# Designing a minibinder for the G domain of Der

A surface that mixes aromatic and charged side chains poses a double problem: a binder must cover the nonpolar atoms while leaving each charge with a partner or access to water. The site on the EngA-type G domain of the GTPase Der from *Rhodopirellula baltica* was of this kind, with tryptophan and tyrosine lying among acidic and basic residues. All structures and binding effects described here were computed, and none was measured.

Target sequence: MKIAIVGRRNVGKSTFVNTLAESDRMIVSEVAGTTRDSVDVRFEIDGQTFLAIDTPGLRKRKSIRTDLDFYGTHRAQRSVRRADVVLMFFDALEKTSKVDKQLVGYIMEHHKPVIFVVNKWDKVDKEVPTERWVKYLRHQFTTLSYAPIAFITGQTGRNVKAVMNHAAMLYKQAQ

Starting binder, 65 residues: QKISYKQFSKAMTKIYKKYKGRPKLLNKKGENKNEEELEHFILDSYLDARKKGLTAEEYYKKYLQ

Predicted starting complex, target first:
Amino acid sequence: MKIAIVGRRNVGKSTFVNTLAESDRMIVSEVAGTTRDSVDVRFEIDGQTFLAIDTPGLRKRKSIRTDLDFYGTHRAQRSVRRADVVLMFFDALEKTSKVDKQLVGYIMEHHKPVIFVVNKWDKVDKEVPTERWVKYLRHQFTTLSYAPIAFITGQTGRNVKAVMNHAAMLYKQAQ
Amino acid sequence: QKISYKQFSKAMTKIYKKYKGRPKLLNKKGENKNEEELEHFILDSYLDARKKGLTAEEYYKKYLQ
């Protein structure tokens, strides 16, 4: 199944992919992407195969250095069109932006299954209830009120596997 | 500097009540915020203020006054 990983810069897309690539339980390989600066990365998790599409190549030390390696809005839109499921990333420390709204609007226009991934959750003041952030996202994106929301720490891998398993469920439901 | 959400929320709620009706505190319809709209406004303001290292009072004076 094809997964697009999208979101504005600095939300931790590269960290998420690097964490997946470094997991003991994953078979990781590169497949030539749609452009010379991108690859598709194959992951196998619990017998399920995922293809992370349009990722930056694993150039140095087998890792993606920054979210800047995940290209701009035009390339994110291409990834959405190719994807079976979209992972839409937000930074838990930042309010939503116009770029977020543009990307979510594009996902909806193309009728793609989507999971909202709120990254860097470990850094949020513990007094902020998870439900407060859920309500905040539901208010910002009322047309996708049914989209699952996952709270993760990409750097440590907390809940990263759960996101991938949920993506597999959405894929099966869309078949 | 890490700003407590609970302290920010309390302070911003007091600020909203004190200055209720001012143009930058109105909703998109030009009306006072209902309770749900206020909660979203507080979280949105908290995330922005935290990034900028501002208290609720400083944030209000700089962006919402």

Each trial changed one binder residue in the parent, the best design up to that point. Residues numbered above 65 belong to the target.

## Trial 1: Leu43→Ser

Leu43, in the binder's second helix, lay against target Arg132, Trp133 and Tyr136. The prediction was that serine would make binding far weaker, and the parent was kept. The variant could not be placed reliably, probably because a small hydroxyl group left the aromatic patch uncovered.

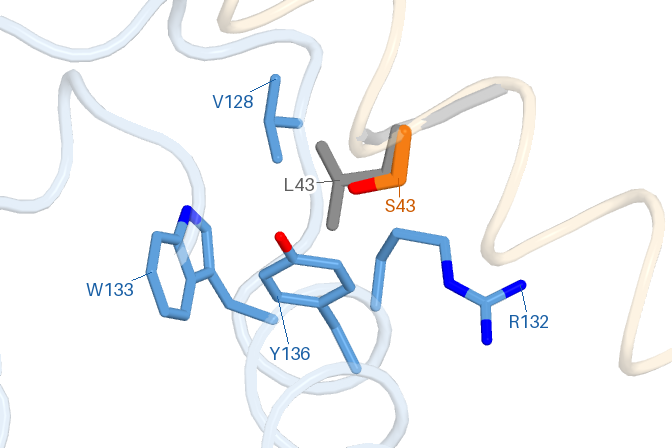
Leu43→Ser laid onto the parent's pose, with the old side chain gray, the new one orange, and target Val128, Arg132, Trp133 and Tyr136 blue. Throughout, dashed lines are the polar contacts of just the one model drawn; the description keeps to bonds found in a majority of the models.

## Trial 2: Asp48→Gln

Asp48, in helix 2, formed a salt bridge with target Lys95. With glutamine, predicted binding deteriorated, and the change was dropped. No dependable pose emerged, but the loss of a negative charge beside the lysine was a plausible cause.

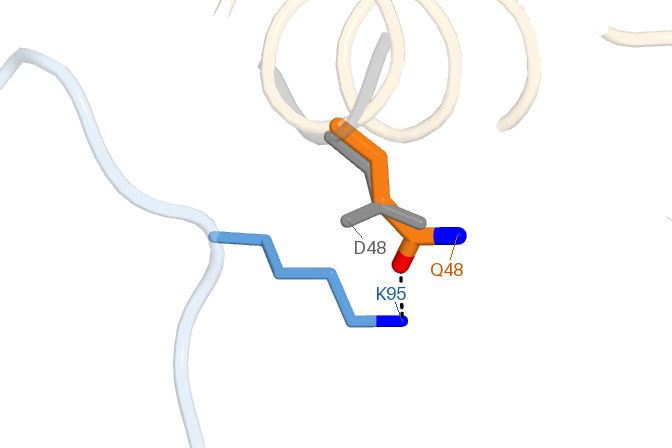
Asp48→Gln beside target Lys95.

## Trial 3: Tyr5→Phe

Tyr5, in helix 1, touched target Glu127 and Val128 and made a backbone hydrogen bond with Asp125. The phenylalanine variant's modelled grip was about as tight as before, so tyrosine stayed. Phe5 kept those contacts, reached Arg132 and added a backbone bond with Glu127, while binder Glu39 lost its salt bridge to Arg132. The hydroxyl appeared dispensable.

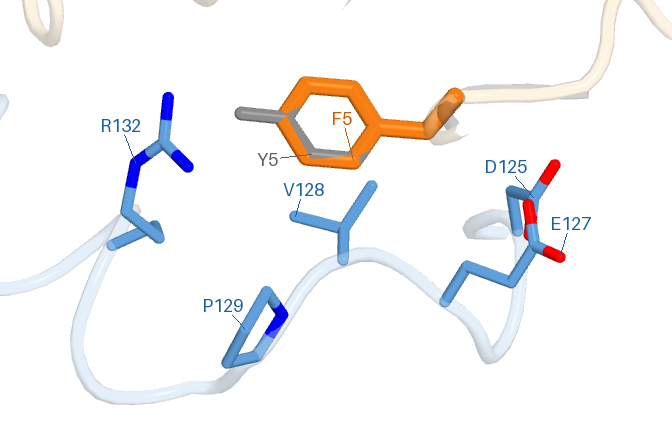
Tyr5→Phe with target Asp125, Glu127, Val128 and Arg132.

## Trial 4: Asp44→Trp

Asp44, in helix 2, paired with the charge of target Lys95 and hydrogen-bonded to Tyr136. In the model, the tryptophan variant looked like a worse binder and was discarded. Its placement was uncertain. A bulky, neutral indole presumably could not replace a compact carboxylate serving both partners.

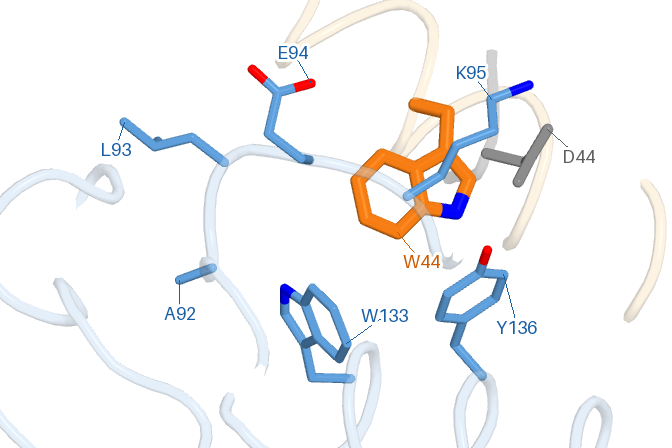
Asp44→Trp with target Lys95, Trp133 and Tyr136.

## Trial 5: Leu47→Gln

Leu47, in helix 2, rested on target Trp133 and the loop residues Leu93, Glu94 and Lys95. Glutamine was predicted to be highly detrimental and was not adopted. The complex had no well-defined arrangement, perhaps because an amide gained too little on this patch to repay the cost of shedding water.

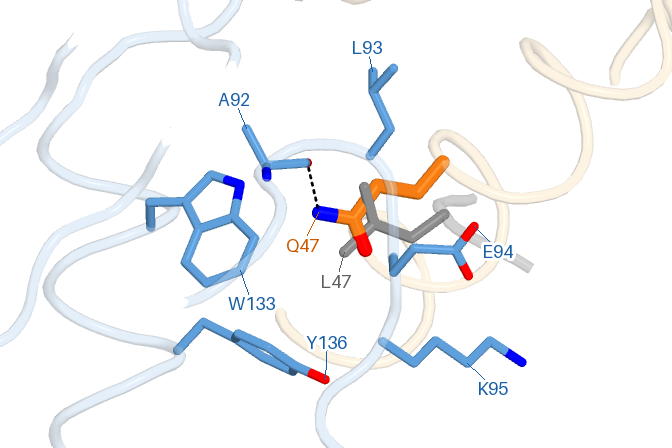
Leu47→Gln with target Leu93, Glu94, Lys95 and Trp133.

## Trial 6: Lys2→Thr

Lys2, in the binder's N-terminal loop, had no lasting contact with the target. Threonine was expected to leave the complex essentially unchanged, and lysine was retained. Thr2 found no steady partner either, consistent with a position outside the interface.

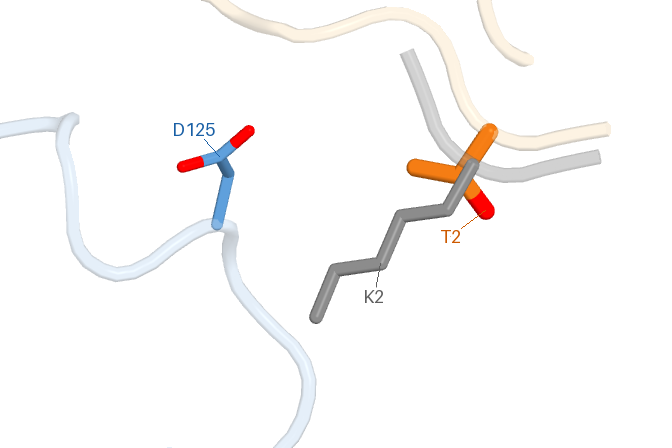
Lys2→Thr with target Asp125.

## Trial 7: Leu43→Gln

This change put glutamine in place of the leucine covering target Arg132, Trp133 and Tyr136. Binding was predicted to become much weaker, so the parent stood. No reliable pose was found. Since glutamine is close to leucine in size, lost nonpolar character seemed a better explanation than lost bulk for both this result and serine's.

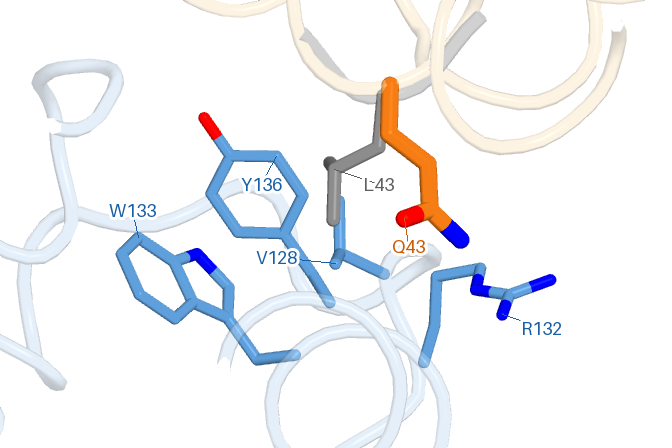
Leu43→Gln laid onto the parent's pose, with target Val128, Arg132, Trp133 and Tyr136.

## Trial 8: Tyr5→Leu

Leucine replaced the binder ring that lay along target Glu127 and Val128. Computed binding declined, and the change was rejected. The variant's position on the target was unresolved, but comparison with phenylalanine suggested that a flat ring supplied something hydrophobicity alone did not.

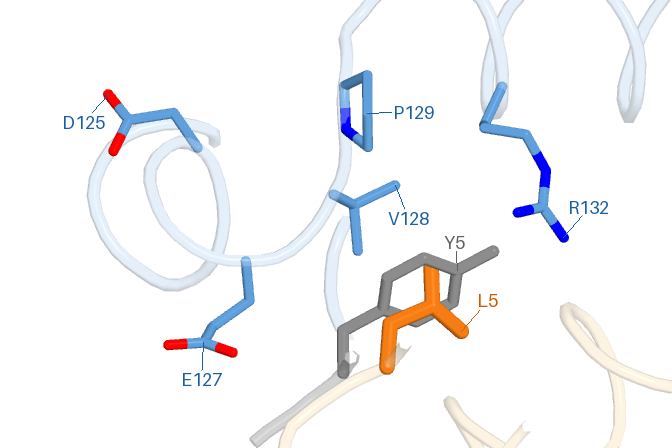
Tyr5→Leu with target Asp125, Glu127, Val128 and Arg132.

## Trial 9: Leu43→Phe

Leu43, facing target Arg132, Trp133 and Tyr136, was changed to phenylalanine. The predicted grip was tighter, and this variant became the parent. Phe43 kept leucine's partners and extended to Val128, while binder Tyr5 gained contact with Arg132. The larger ring probably covered the aromatic patch more fully while remaining nonpolar.

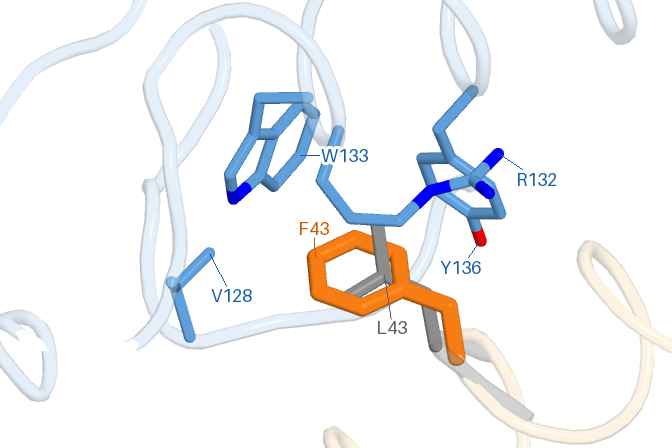
Leu43→Phe with target Val128, Arg132, Trp133 and Tyr136.

## Trial 10: Tyr46→His

Tyr46, in helix 2, only grazed target Asp125 and Val128. The histidine variant was modelled as a poorer binder than its Phe43 parent and was set aside. His46 made no persistent target contact. Losing such marginal contacts did not readily explain the decline.

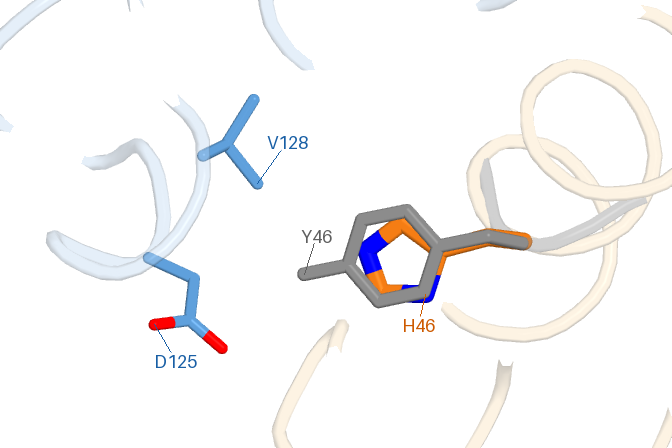
Tyr46→His with target Asp125 and Val128.

## Trial 11: Leu47→Met

In this parent, Leu47 touched target Glu94, Lys95 and Tyr136. Methionine was predicted to harm binding, so leucine remained. Met47 held the same contacts and added Trp133, but binder Asp44 no longer nestled against Tyr136, nor Asp48 against Lys95. The longer, unbranched chain may have gained its contact at its neighbours' expense.

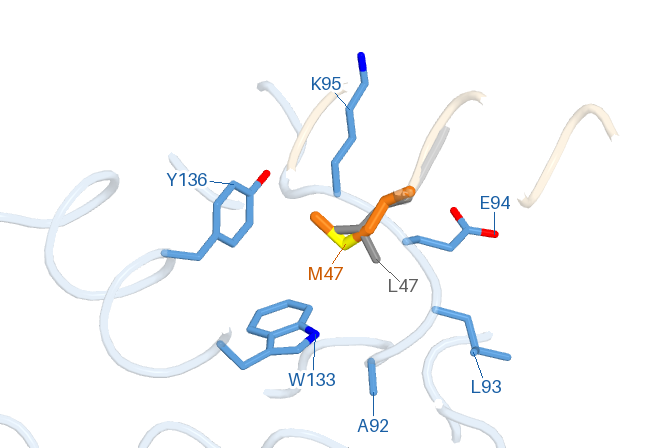
Leu47→Met with target Glu94, Lys95, Trp133 and Tyr136.

## Trial 12: Tyr5→Ser

Tyr5 now leaned on target Val128 and Arg132, with backbone hydrogen bonds to Asp125 and Glu127. Serine was expected to weaken the complex and was not kept. Ser5 retained only the Asp125 bond, and binder His40 lost a hydrogen bond to Arg132. Binder Glu39 gained contacts with Arg132 and a salt bridge to Lys135, apparently too little to offset the missing ring.

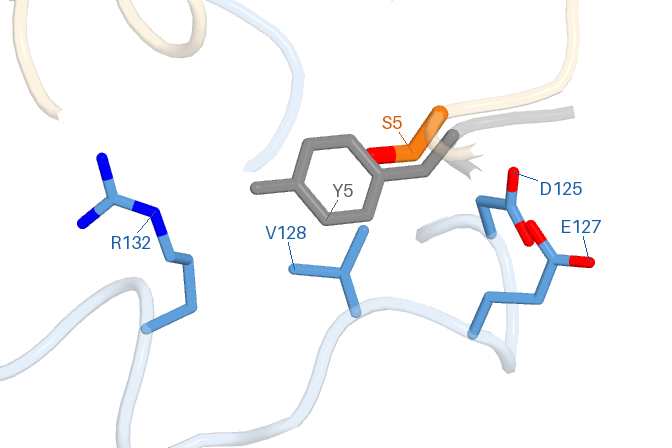
Tyr5→Ser with target Asp125, Glu127, Val128 and Arg132.

## Trial 13: Arg50→Glu

Arg50, in helix 2, hydrogen-bonded to the backbone of target Lys123. Glutamate made predicted binding weaker, and arginine was retained. Glu50 had no stable target partner. A carboxylate cannot donate a hydrogen bond to a backbone carbonyl, and it may also have been repelled by target Asp125.

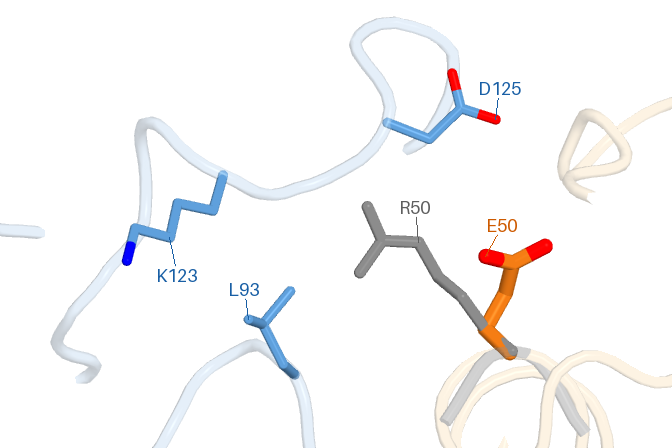
Arg50→Glu with target Leu93, Lys123 and Asp125.

## Trial 14: Tyr5→Thr

Threonine replaced the tyrosine that spanned target Asp125, Glu127, Val128 and Arg132. Computed binding deteriorated sharply, and the parent was kept. No trustworthy pose resulted. Removal of the ring probably contributed, and threonine's β-branching, unfavorable in helices, might explain why it fared worse than serine or leucine.

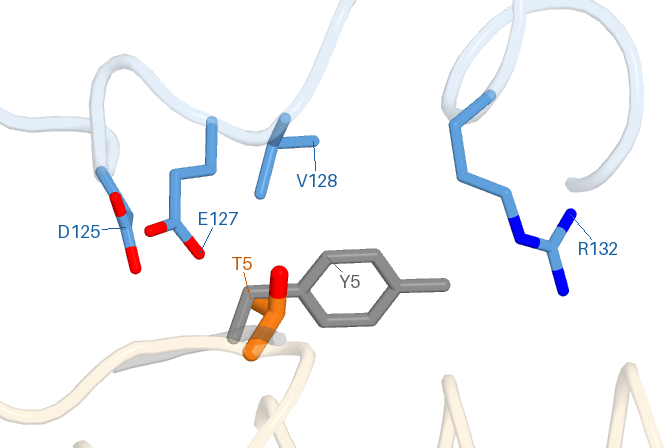
Tyr5→Thr with target Asp125, Glu127, Val128 and Arg132.

## Trial 15: Glu39→Leu

Glu39, in helix 2, formed a salt bridge with target Arg132. The leucine variant's modelled grip was far looser, and it was discarded. It could not be positioned with confidence. A nonpolar group may have suited these charged surroundings poorly, but the missing bridge alone was an incomplete explanation, since Tyr5→Phe had lost it without a net penalty.

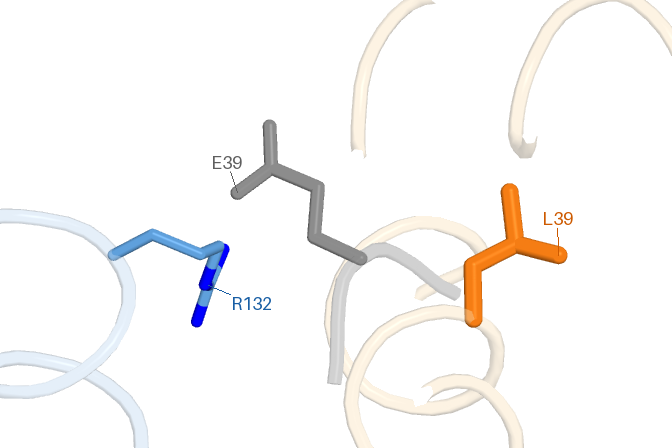
Glu39→Leu laid onto the parent's pose, with target Arg132.

## Trial 16: His40→Asn

His40, in helix 2, hydrogen-bonded to target Arg132 and touched Lys135 and His139. In the prediction, the asparagine variant looked like a far better binder, and it became the parent. Asn40 kept the Arg132 bond and the His139 contact and added a hydrogen bond to the backbone of Tyr136. The Lys135 contact disappeared, as did binder Arg50's bond to Lys123. The smaller amide probably fitted the target helix with better hydrogen-bond geometry.

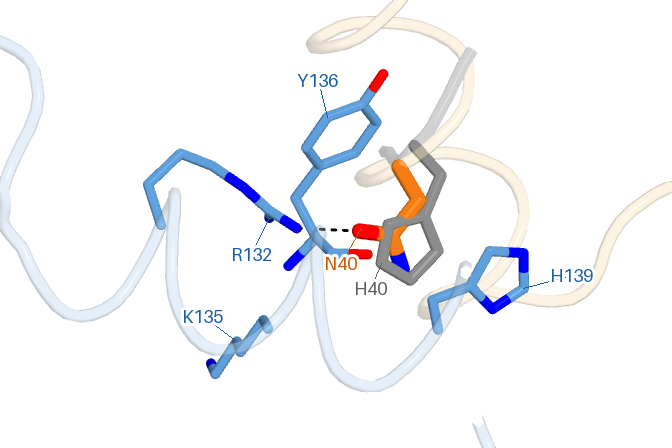
His40→Asn with target Arg132, Lys135, Tyr136 and His139.

## Trial 17: Gln7→Asn

Gln7, in helix 1, made no sustained contact with the target. Asparagine was predicted to be neutral for binding and was not carried forward. Asn7 likewise had no steady partner, so shortening the side chain presumably left the interface undisturbed.

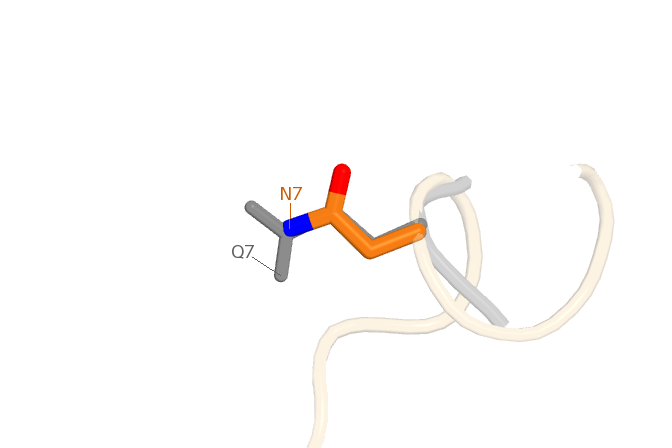
Gln7→Asn, with no target residue near enough to be drawn.

## The final design: Leu43→Phe + His40→Asn

The best design carried Leu43→Phe + His40→Asn and was predicted to bind far better than the starting binder. In its confidently modelled interface, binder Ser4 and Lys6 hydrogen-bonded to target Glu127, and binder Lys51 formed a salt bridge with Glu94, as at the start. Binder Arg50 now bonded to the backbone of Leu93.

Final sequence: QKISYKQFSKAMTKIYKKYKGRPKLLNKKGENKNEEELENFIFDSYLDARKKGLTAEEYYKKYLQ

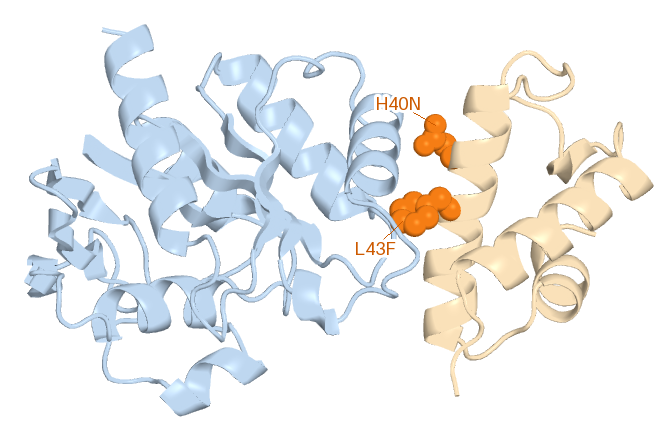
The final complex, with the target pale blue, the binder pale orange, and the side chains from Leu43→Phe + His40→Asn as orange spheres.

## What this target wants from a binder

The predictions favored a nonpolar center on helix 2, with phenylalanine at binder position 43 over target Val128, Arg132, Trp133 and Tyr136, and leucine at 47 against the Leu93–Lys95 loop. On helix 1, they favored an aromatic ring at position 5, either tyrosine or phenylalanine.

Around this center, they favored matched polar groups: asparagine at binder position 40 for hydrogen bonds to the target helix, glutamate at 39 facing Arg132, aspartates at 44 and 48 facing Lys95, and arginine at 50 within reach of the target backbone. Tyrosine was preferred to histidine at 46, for unclear reasons.

The changes to avoid, on these predictions, were polar side chains at 43 or 47, methionine at 47, removal of the ring at 5, neutral replacements for the acids at 39, 44 and 48, and charge reversal at 50.